# Designing a minibinder against phosphinothricin N-acetyltransferase

The target is phosphinothricin N-acetyltransferase from Bacillota, an enzyme that inactivates the herbicide phosphinothricin by acetylating it.

Target sequence: MEFRLAKKSDAKRLLEIYKPYVEKTAITFEYEVPTIAEFEKRIEKIGSRYPYIVAIENDKIIGYAYAGAYRERAAYDWVVELSIYLDENERQHGAGSALYQKLLTALSALNYQRAYACITYPNPASVAFHKKFGFEQIGLFPKAGYKFEQWYGIVWLERSLQTTDKVSEIKLLTDLSENELEKILAN

Starting minibinder, 89 residues: GLLSSAEFNAAFNAAYRAFYFAAQQGDEELYDERLDALVKLFKDNGYTAEDKGDYVEFSDYLDGDPDDPWRFKVRLYRNGSIDVEVEEQ

Backbone model:
């Protein structure tokens, strides 16, 4: 199993992974599957600033994880929101855990302070997965999104990415040396 | 294994909503029927299930990987609430 940063050319394959979650579930509150061109723009925008990592098995992407801005105002800059999607048709031992371990390590190295996960309620598997990575539930919004003619809640989970509350200047993804990045993705 | 497939997530959501409704109604027969359906869904997807009296506990390896030392437990209480725990073996 191999890991690398996402490329714009991955958009079609990432959409194949994402599509069933959009069409069949409220795991994402999107109503319609984005176009390839729209998803390329998301990969480029997010990936220019944040780690956006793909997992590859047998020359095929089988999952991806990324961080994004929690909110736009400058006071939020040290806080990220995480997302992960796995190919539902691939039996993947440890792919999700490996993606998140690498993502969290990279975010800590970039001086981010806190990570949030926003999980549609109920989703006990996703909650358990995040708790394994040190997240704790900090809130439940009982009616947050409307899809499939019904209301869904969300739970917010959170963890620290640092051992102290003293902030350092956020590094650009390009400020990581190639050796640092290779070490994070190889492990 | 892990409850990550879109098809399984959708089936779980529907079965849980039906169970939650039954748990609020006080109809013992409906409750048992909806609990049995939810238990069957979990077992068909590789979970073990254990009745603990006040709740049913479903467990499996995290990420569906038996070499991962982590297991998770989903506790479904009689009142319809869910508690989620993880433990390292």
């Amino acid at each position: 199993m191999e890991f690398r940063l996402a490329k714009k050319s991955d958009a079609k394959r990432l959409l194949e992974i994402y599509k069933p979650y959009v069409e069949k579930t409220a795991i994402t509150f999107e109503y319609e599957v984005p176009t390839i061109a729209e998803f390329e723009k998301r990969i480029e925008k997010i990936g220019s600033r944040y780690p956006y990592i793909v997992a590859i098995e047998n020359d095929k992407i089988i999952g991806y994880a990324y961080a994004g801005a929690y909110r736009e105002r400058a006071a939020y800059d040290w806080v990220v929101e995480l997302s992960i999607y796995l190919d539902e048709n691939e039996r993947q031992h440890g792919a999700g855990s490996a993606l998140y371990q690498k993502l969290l390590t990279a975010l800590s190295a970039l001086n981010y302070q806190r990570a949030y996960a926003c999980i549609t309620y109920p989703n006990p598997a996703s909650v358990a997965f995040h708790k394994k990575f040190g997240f704790e539930q900090i809130g439940l919004f009982p009616k947050a999104g409307y899809k499939f003619e019904q209301w869904y809640g969300i739970v917010w989970l959170e963890r620290s990415l640092q051992t102290t509350d003293k902030v350092s200047e956020i590094k650009l993804l390009t400020d990581l040396s190639e050796n640092e990045l290779e070490k994070i993705l190889a492990n | 294994g892990l409850l990550s497939s879109a098809e399984f997530n959708a089936a779980f959501n529907a079965a849980y909503r039906a169970f939650y409704f039954a748990a609020q109604q006080g109809d013992e027969e409906l409750y048992d029927e909806r609990l049995d359906a939810l238990v069957k869904l979990f077992k068909d997807n590789g979970y073990t299930a254990e009745d603990k009296g006040d709740y049913v506990e479903f467990s499996d390896y995290l990420d569906g990987d038996p070499d991962d030392p982590w297991r998770f437990k989903v506790r479904l209480y009689r009142n319809g609430s869910i508690d989620v725990e993880v433990e390292e073996q």

The site centres on the target's Pro122 and the helical stretch from Pro124 to Lys132, with Pro20 to Ile27, Glu88 and Gln150 to Tyr152 nearby. The binder meets it with its first helix, two strands and several loops.

All structures and binding outcomes here are in silico predictions, with a model's score for the interface standing in for measurement. Each candidate adds binder substitutions to the template, the best design so far, and they carry forward only if it replaces that template.

## Candidate 1

The substitutions p.Tyr16Arg/p.Phe72Gln replace two aromatic residues: helical Tyr16 rests on target Pro122, and strand residue Phe72 on target Ala128. Computed binding goes down sharply. Both replacements keep those partners, but the binder loses contacts with target Pro20, Thr25 and Ser97. Polar side chains probably suit these nonpolar surfaces poorly, though neither change is tested alone.

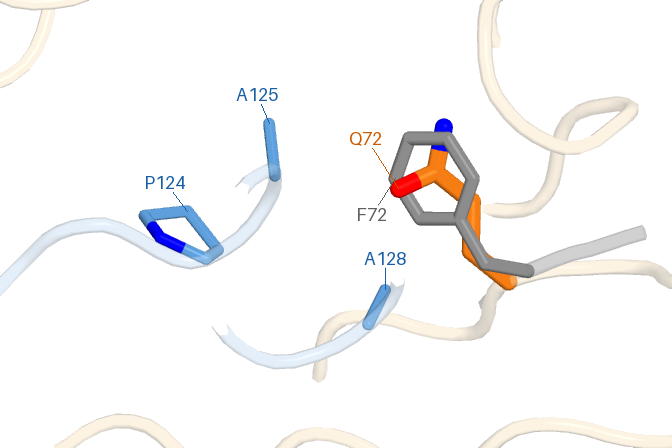
Close-up of p.Phe72Gln with target Pro124, Ala125 and Ala128, showing the old side chain in gray, the new one in orange and target residues in blue. Throughout, dashed lines are the polar contacts of just the one model drawn; the text follows the consensus of the predictions, so the two can differ.

## Candidate 2

In p.Leu2Asp/p.Ser5Ala/p.Tyr16Ile, the outgoing residues touch target Ala125, Glu88 and Pro122, respectively. The candidate is inferior by the score. Ile16 reaches target Pro122 and Pro124, but Asp2 and Ala5 have no lasting partners. The binder shifts, and its Ala6 leaves target Pro20, Tyr21 and Glu88, suggesting a loosened grip at the start of the helix.

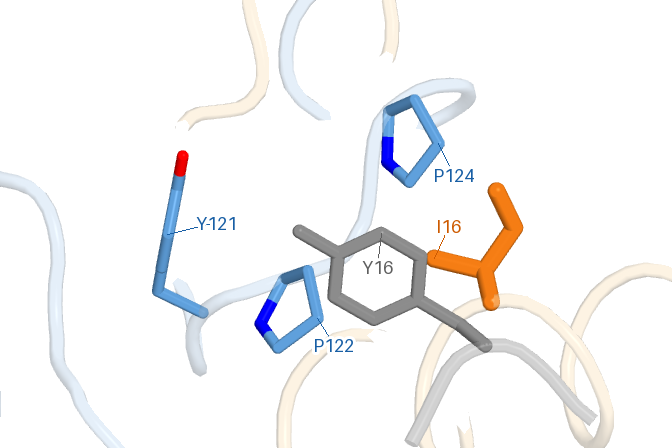
The p.Tyr16Ile substitution beside target Tyr121, Pro122 and Pro124.

## Candidate 3

Next comes p.Leu3Phe/p.Ser5Asp/p.Arg17Met. Leu3 touches target Ala125 and Ser5 target Glu88, while Arg17, in the first helix, lies against target Gln150 and Tyr152 and hydrogen-bonds to Gln150 and the Trp151 backbone. By the model, binding becomes far less likely. Phe3 keeps its partner, but Asp5 puts a negative charge beside target Glu88, and Met17 abandons arginine's contacts for target Pro122. Repulsion and the lost anchor may both contribute.

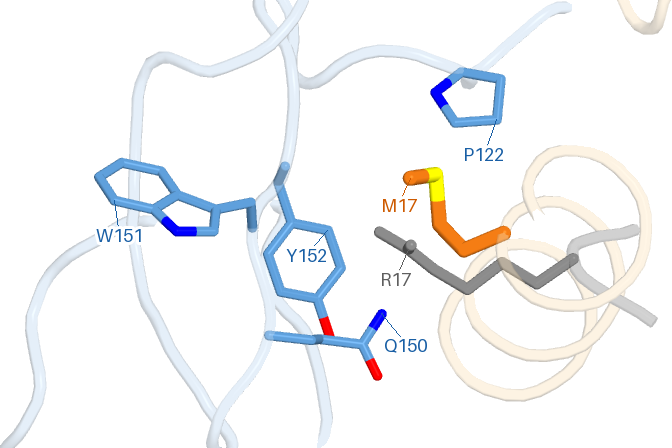
The p.Arg17Met substitution with target Pro122, Gln150, Trp151 and Tyr152.

## Candidate 4

With p.Asn9Val/p.Asn13Tyr/p.Arg17Phe, three helix positions change. Asn9 meets target Thr25 and Ile27, Asn13 only grazes the target, and Arg17 holds target Gln150 to Tyr152. Computed binding is essentially unchanged. Val9 keeps only Thr25, and Phe17 covers Gln150 and Tyr152 without hydrogen bonds. Tyr13 nestles against target Ile27, Pro122 and Tyr152 and hydrogen-bonds to the Pro122 backbone, perhaps offsetting those losses.

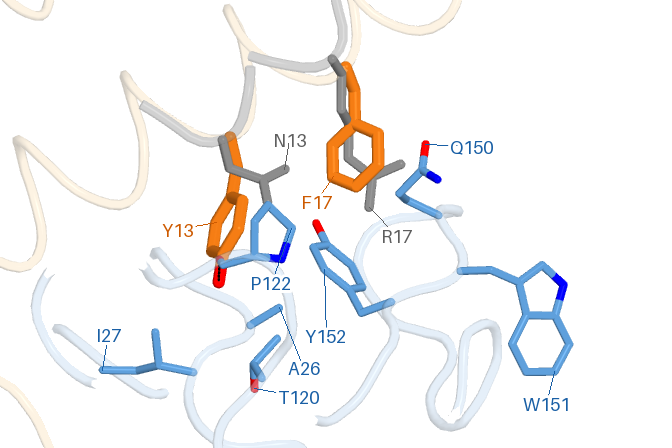
The p.Asn13Tyr/p.Arg17Phe pair with target Ile27, Pro122, Gln150 and Tyr152.

## Candidate 5

The pair p.Ala10Gly/p.Phe72Leu alters a helical alanine that brushes target Lys24 and Thr25, and the ring on target Ala128. This candidate is less likely to bind, by the model. Leu72 touches both target Ala125 and Ala128, and Gly10 still skims Lys24, so contacts explain little. Glycine's flexibility may destabilize the helix.

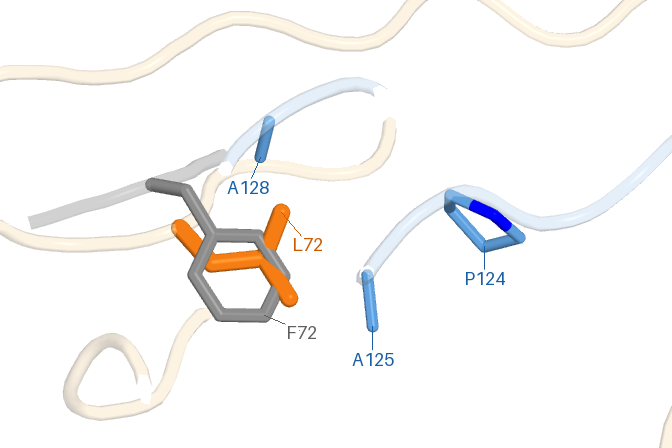
The p.Phe72Leu substitution near target Pro124, Ala125 and Ala128.

## Candidate 6

Two strand residues shrink in p.Trp70Leu/p.Val74Ala: Trp70 lies along target Lys132, and Val74 on target Pro124. By the score, the candidate is level with the template. Leu70 hardly reaches Lys132, while Ala74 retains Pro124, and binder Ile82 gains a backbone hydrogen bond to target Tyr121. Bulk seems dispensable at these two positions.

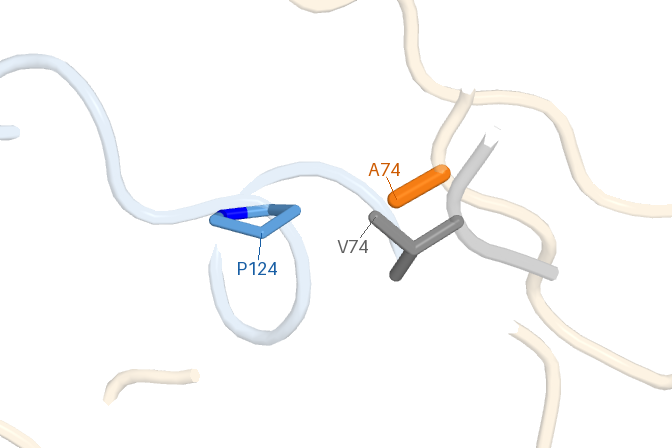
The p.Val74Ala substitution beside target Pro124.

## Candidate 7

In p.Leu3Val/p.Ala6Ile, loop residue Leu3 starts on target Ala125, while helical Ala6 touches target Pro20, Tyr21 and Lys24 and makes a backbone hydrogen bond to target Glu88. Computed binding holds steady. Ile6 adds packing on target Thr25 and Glu88, but that hydrogen bond disappears and Val3 loses its partner. The gains and losses may cancel.

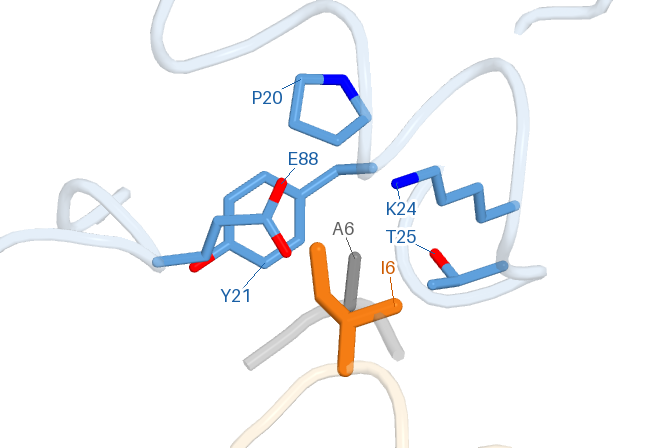
The p.Ala6Ile substitution among target Pro20, Tyr21, Lys24, Thr25 and Glu88.

## Candidate 8

The substitutions p.Phe42Met/p.Glu88Lys affect the second helix and the binder's own Glu88, in its last strand. Neither residue has a stable target contact. The candidate is superior by the score and becomes the template. Met42 and Lys88 also stay clear of the target, so contacts offer no explanation; an effect on the binder's fold or overall charge is possible.

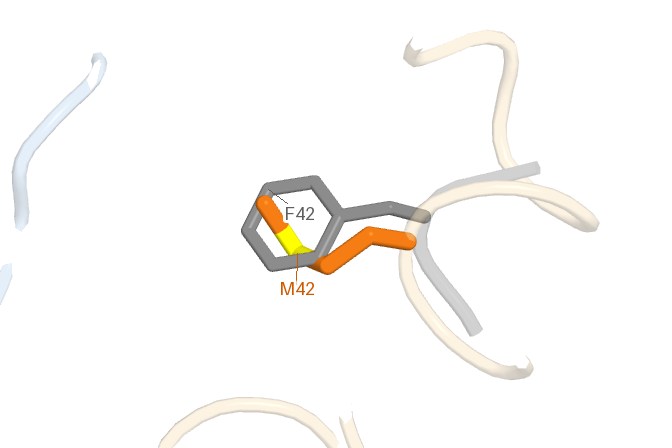
The p.Phe42Met substitution, with no target residue close enough to draw.

## Candidate 9

For p.Ser4Ile/p.Phe12Leu/p.Tyr16Phe, the outgoing Ser4 grazes target Tyr21 and Arg91, Phe12 covers target Pro122 and Pro124, and Tyr16 rests on Pro122. Computed binding falls steeply. Phe16 reaches both prolines, but Leu12 loses them, Ile4 only skims Tyr21, and the helix gives up contacts with target Lys24, Thr25 and Glu88. Aromatic rings pack well on proline, so losing Phe12 is a plausible cause, although Tyr16's hydroxyl could also matter.

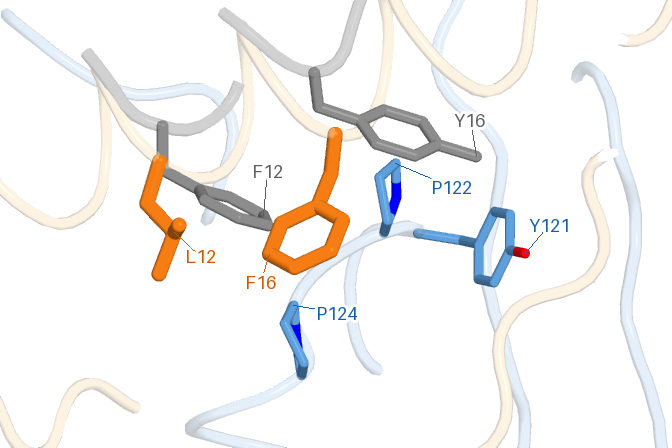
The p.Phe12Leu/p.Tyr16Phe pair with target Tyr121, Pro122 and Pro124.

## Candidate 10

Here the change is p.Ser5Lys/p.Phe72Ile/p.Val84Trp. Ser5 touches target Glu88, and Phe72 target Ala125 and Ala128. Strand residue Val84 sits on target Pro124, Val127 and Ala128, with a backbone hydrogen bond to target Lys131. The model rates binding less likely. Lys5 and Ile72 both gain contacts, but Trp84 trades Ala128 and the Lys131 bond for target Tyr121. Tryptophan may be too large to sit where valine does.

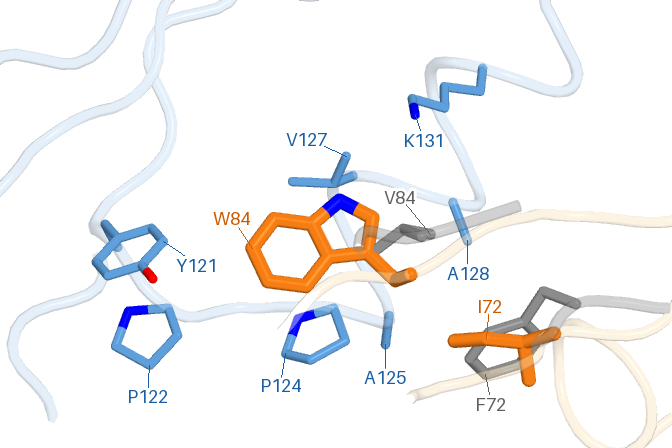
The p.Phe72Ile/p.Val84Trp pair with target Tyr121, Pro124, Val127, Ala128 and Lys131.

## Candidate 11

In p.Leu3Val/p.Asn9Ser/p.Tyr16Arg, Leu3 begins on target Ala125 and Phe129, Asn9 on target Thr25 and Ile27, and Tyr16 on target Pro122. The result is far inferior by the score. The model cannot place the binder reliably, so no new contacts can be read. Val3 is tolerated in candidate 7, whereas Arg16 also accompanies the steep drop in candidate 1, making it the main suspect.

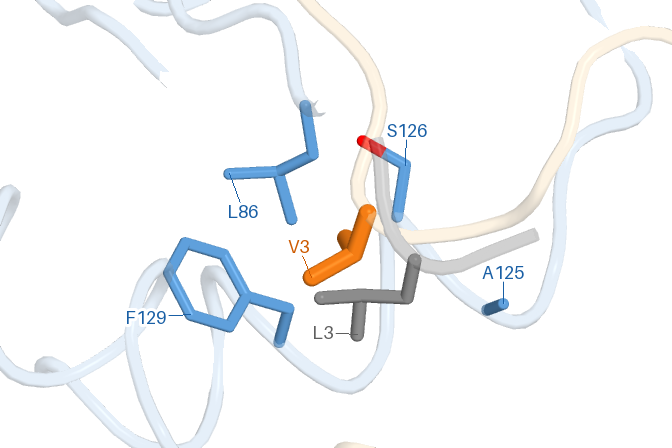
The p.Leu3Val substitution near target Leu86, Ala125, Ser126 and Phe129.

## Candidate 12

The set p.Leu2Tyr/p.Tyr47Val/p.Phe72Val changes two loop residues and one strand residue. Leu2 now touches target Ile84, Tyr47 brushes target Ala125, and Phe72 covers target Ala125 and Ala128. By the model, binding is about as likely as before. Tyr2 only grazes Ala125, Val47 has no steady partner, and Val72 keeps Ala128. Position 72 evidently does not always need a ring.

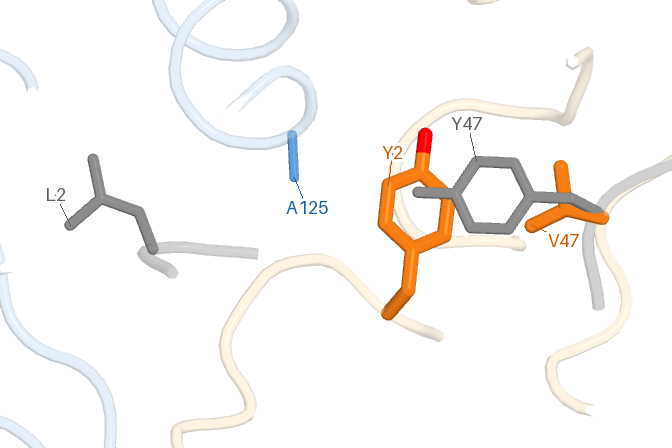
The p.Leu2Tyr/p.Tyr47Val pair near target Ala125, with the old binder laid onto the new pose.

## Candidate 13

Three aromatic residues enter with p.Arg17Trp/p.Asp68Tyr/p.Phe72Trp. Beforehand, Arg17 holds target Gln150 to Tyr152, loop residue Asp68 forms a salt bridge with target Lys132, and Phe72 covers target Ala125 and Ala128. Computed binding goes down. Trp72 adds target Pro124, but Tyr68 contacts nothing steadily and Trp17 moves to target Tyr121 and Pro122. The extra packing probably cannot repay two lost polar anchors.

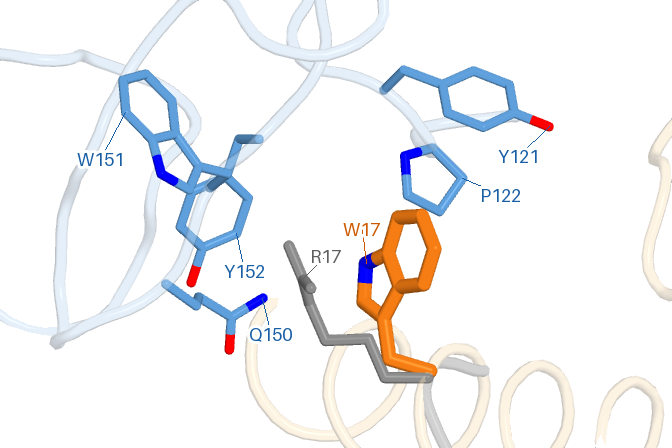
The p.Arg17Trp substitution with target Tyr121, Pro122, Gln150, Trp151 and Tyr152.

## Candidate 14

In p.Asn9Asp/p.Asn13Phe/p.Leu62Ile, Asn9 starts on target Thr25 and Ile27, Asn13 scarcely reaches target Tyr121 and Pro122, and loop residue Leu62 lies on target Ala128, Phe129 and Lys132. The candidate is more likely to bind, by the model, and takes over as the template. Asp9 keeps only Ile27, and Ile62 keeps all three partners. Phe13 spreads across target Ala26, Ile27, Thr120, Pro122 and Tyr152. Filling this largely nonpolar patch is the likeliest benefit, echoing Tyr13 in candidate 4, though neither ring is tested alone.

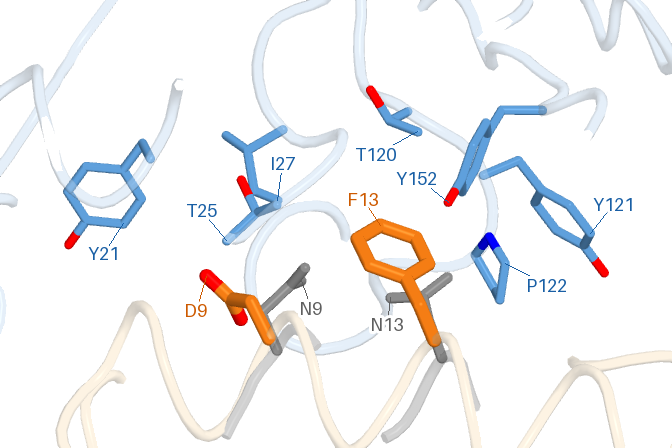
The p.Asn9Asp/p.Asn13Phe pair with target Thr25, Ile27, Thr120, Pro122 and Tyr152.

## Candidate 15

The substitutions p.Leu2Tyr/p.Gly46Asp/p.Asp60Asn alter two loop residues and one in the second strand, none in steady contact with the target. Computed binding goes up, making this the new template. Tyr2 packs against target Arg91 and hydrogen-bonds to it, Asp46 forms a salt bridge with the same arginine, and Asn60 stays away. Since Tyr2 brings no evident gain in candidate 12, it may depend on Asp46 or on the changed template.

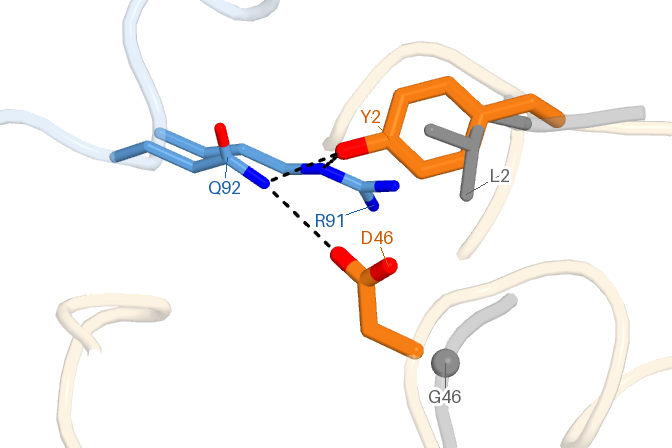
The p.Leu2Tyr/p.Gly46Asp pair with target Arg91 and Gln92.

## Candidate 16

With p.Leu3Phe/p.Val84Glu/p.Glu85Ile, the outgoing Leu3 makes a backbone hydrogen bond to target Arg91, Val84 sits on target Pro124, Val127 and Ala128, and Glu85 has no regular partner. The score marks the candidate as inferior. Phe3 barely meets Arg91, binder Tyr2 loses its hydrogen bond there, and Ile85 adds no contact. Glu84 loses Ala128, as tryptophan does, and its charge probably suits this nonpolar spot poorly.

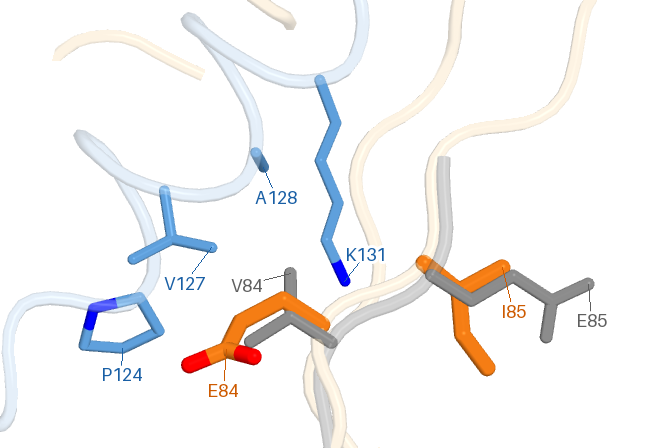
The p.Val84Glu/p.Glu85Ile pair with target Pro124, Val127, Ala128 and Lys131.

## Candidate 17

In p.Ala6Ile/p.Asp9Trp/p.Trp70Glu, Ala6 begins on target Pro20, Tyr21 and Glu88, Asp9 on target Ile27, and Trp70 on target Lys132. Computed binding declines. Ile6 and Trp9 both touch more of the target, and Glu70 forms a salt bridge with Lys132. However, binder Tyr2 loses its hydrogen bond to target Arg91, and binder Ser5 leaves target Glu88. The added bulk may push the start of the binder out of position.

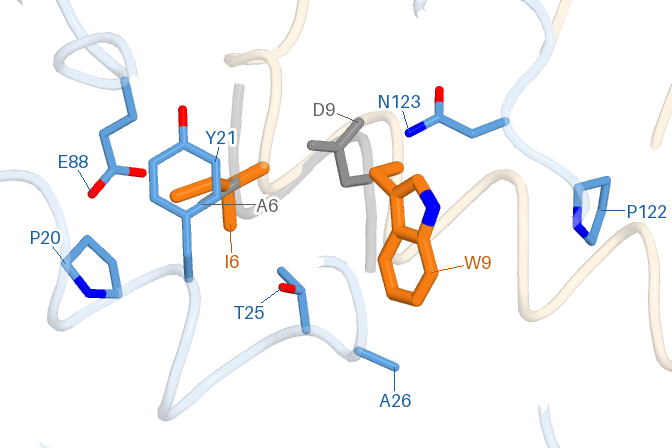
The p.Ala6Ile/p.Asp9Trp pair with target Pro20, Tyr21, Thr25, Glu88 and Asn123.

## What the predictions favor

The best design is candidate 15, carrying p.Leu2Tyr/p.Asn9Asp/p.Asn13Phe/p.Phe42Met/p.Gly46Asp/p.Asp60Asn/p.Leu62Ile/p.Glu88Lys. It is far superior to the start by the score, and its interface is confidently predicted.

Final sequence: GYLSSAEFDAAFFAAYRAFYFAAQQGDEELYDERLDALVKLMKDNDYTAEDKGDYVEFSNYIDGDPDDPWRFKVRLYRNGSIDVEVEKQ

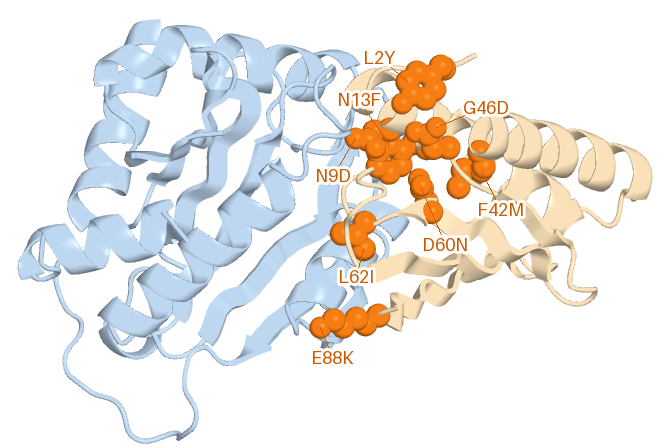
The final complex, with the target in pale blue, the binder in pale orange and side chains that differ from the start as orange spheres.

Because substitutions come in groups, individual preferences remain inferences. The predictions favor aromatic rings at binder positions 12, 13 and 16 around target Pro122; every candidate that replaces Tyr16 scores lower. On the target helix, they favor nonpolar residues at binder positions 62 and 72 and a compact valine at 84, with room for variation at 70 and 74.

Around this core, they favor complementary polar groups: binder Tyr2 and Asp46 for target Arg91, Ser4 and Ser5 for target Glu88, Arg17 for target Gln150 and the Trp151 backbone, and Asp68 for target Lys132.

They argue against an acid at binder position 5, charge at 16 or 84, tryptophan at 84, and combined bulk at 6 and 9. Extra contacts appear to help most when existing anchors stay in place.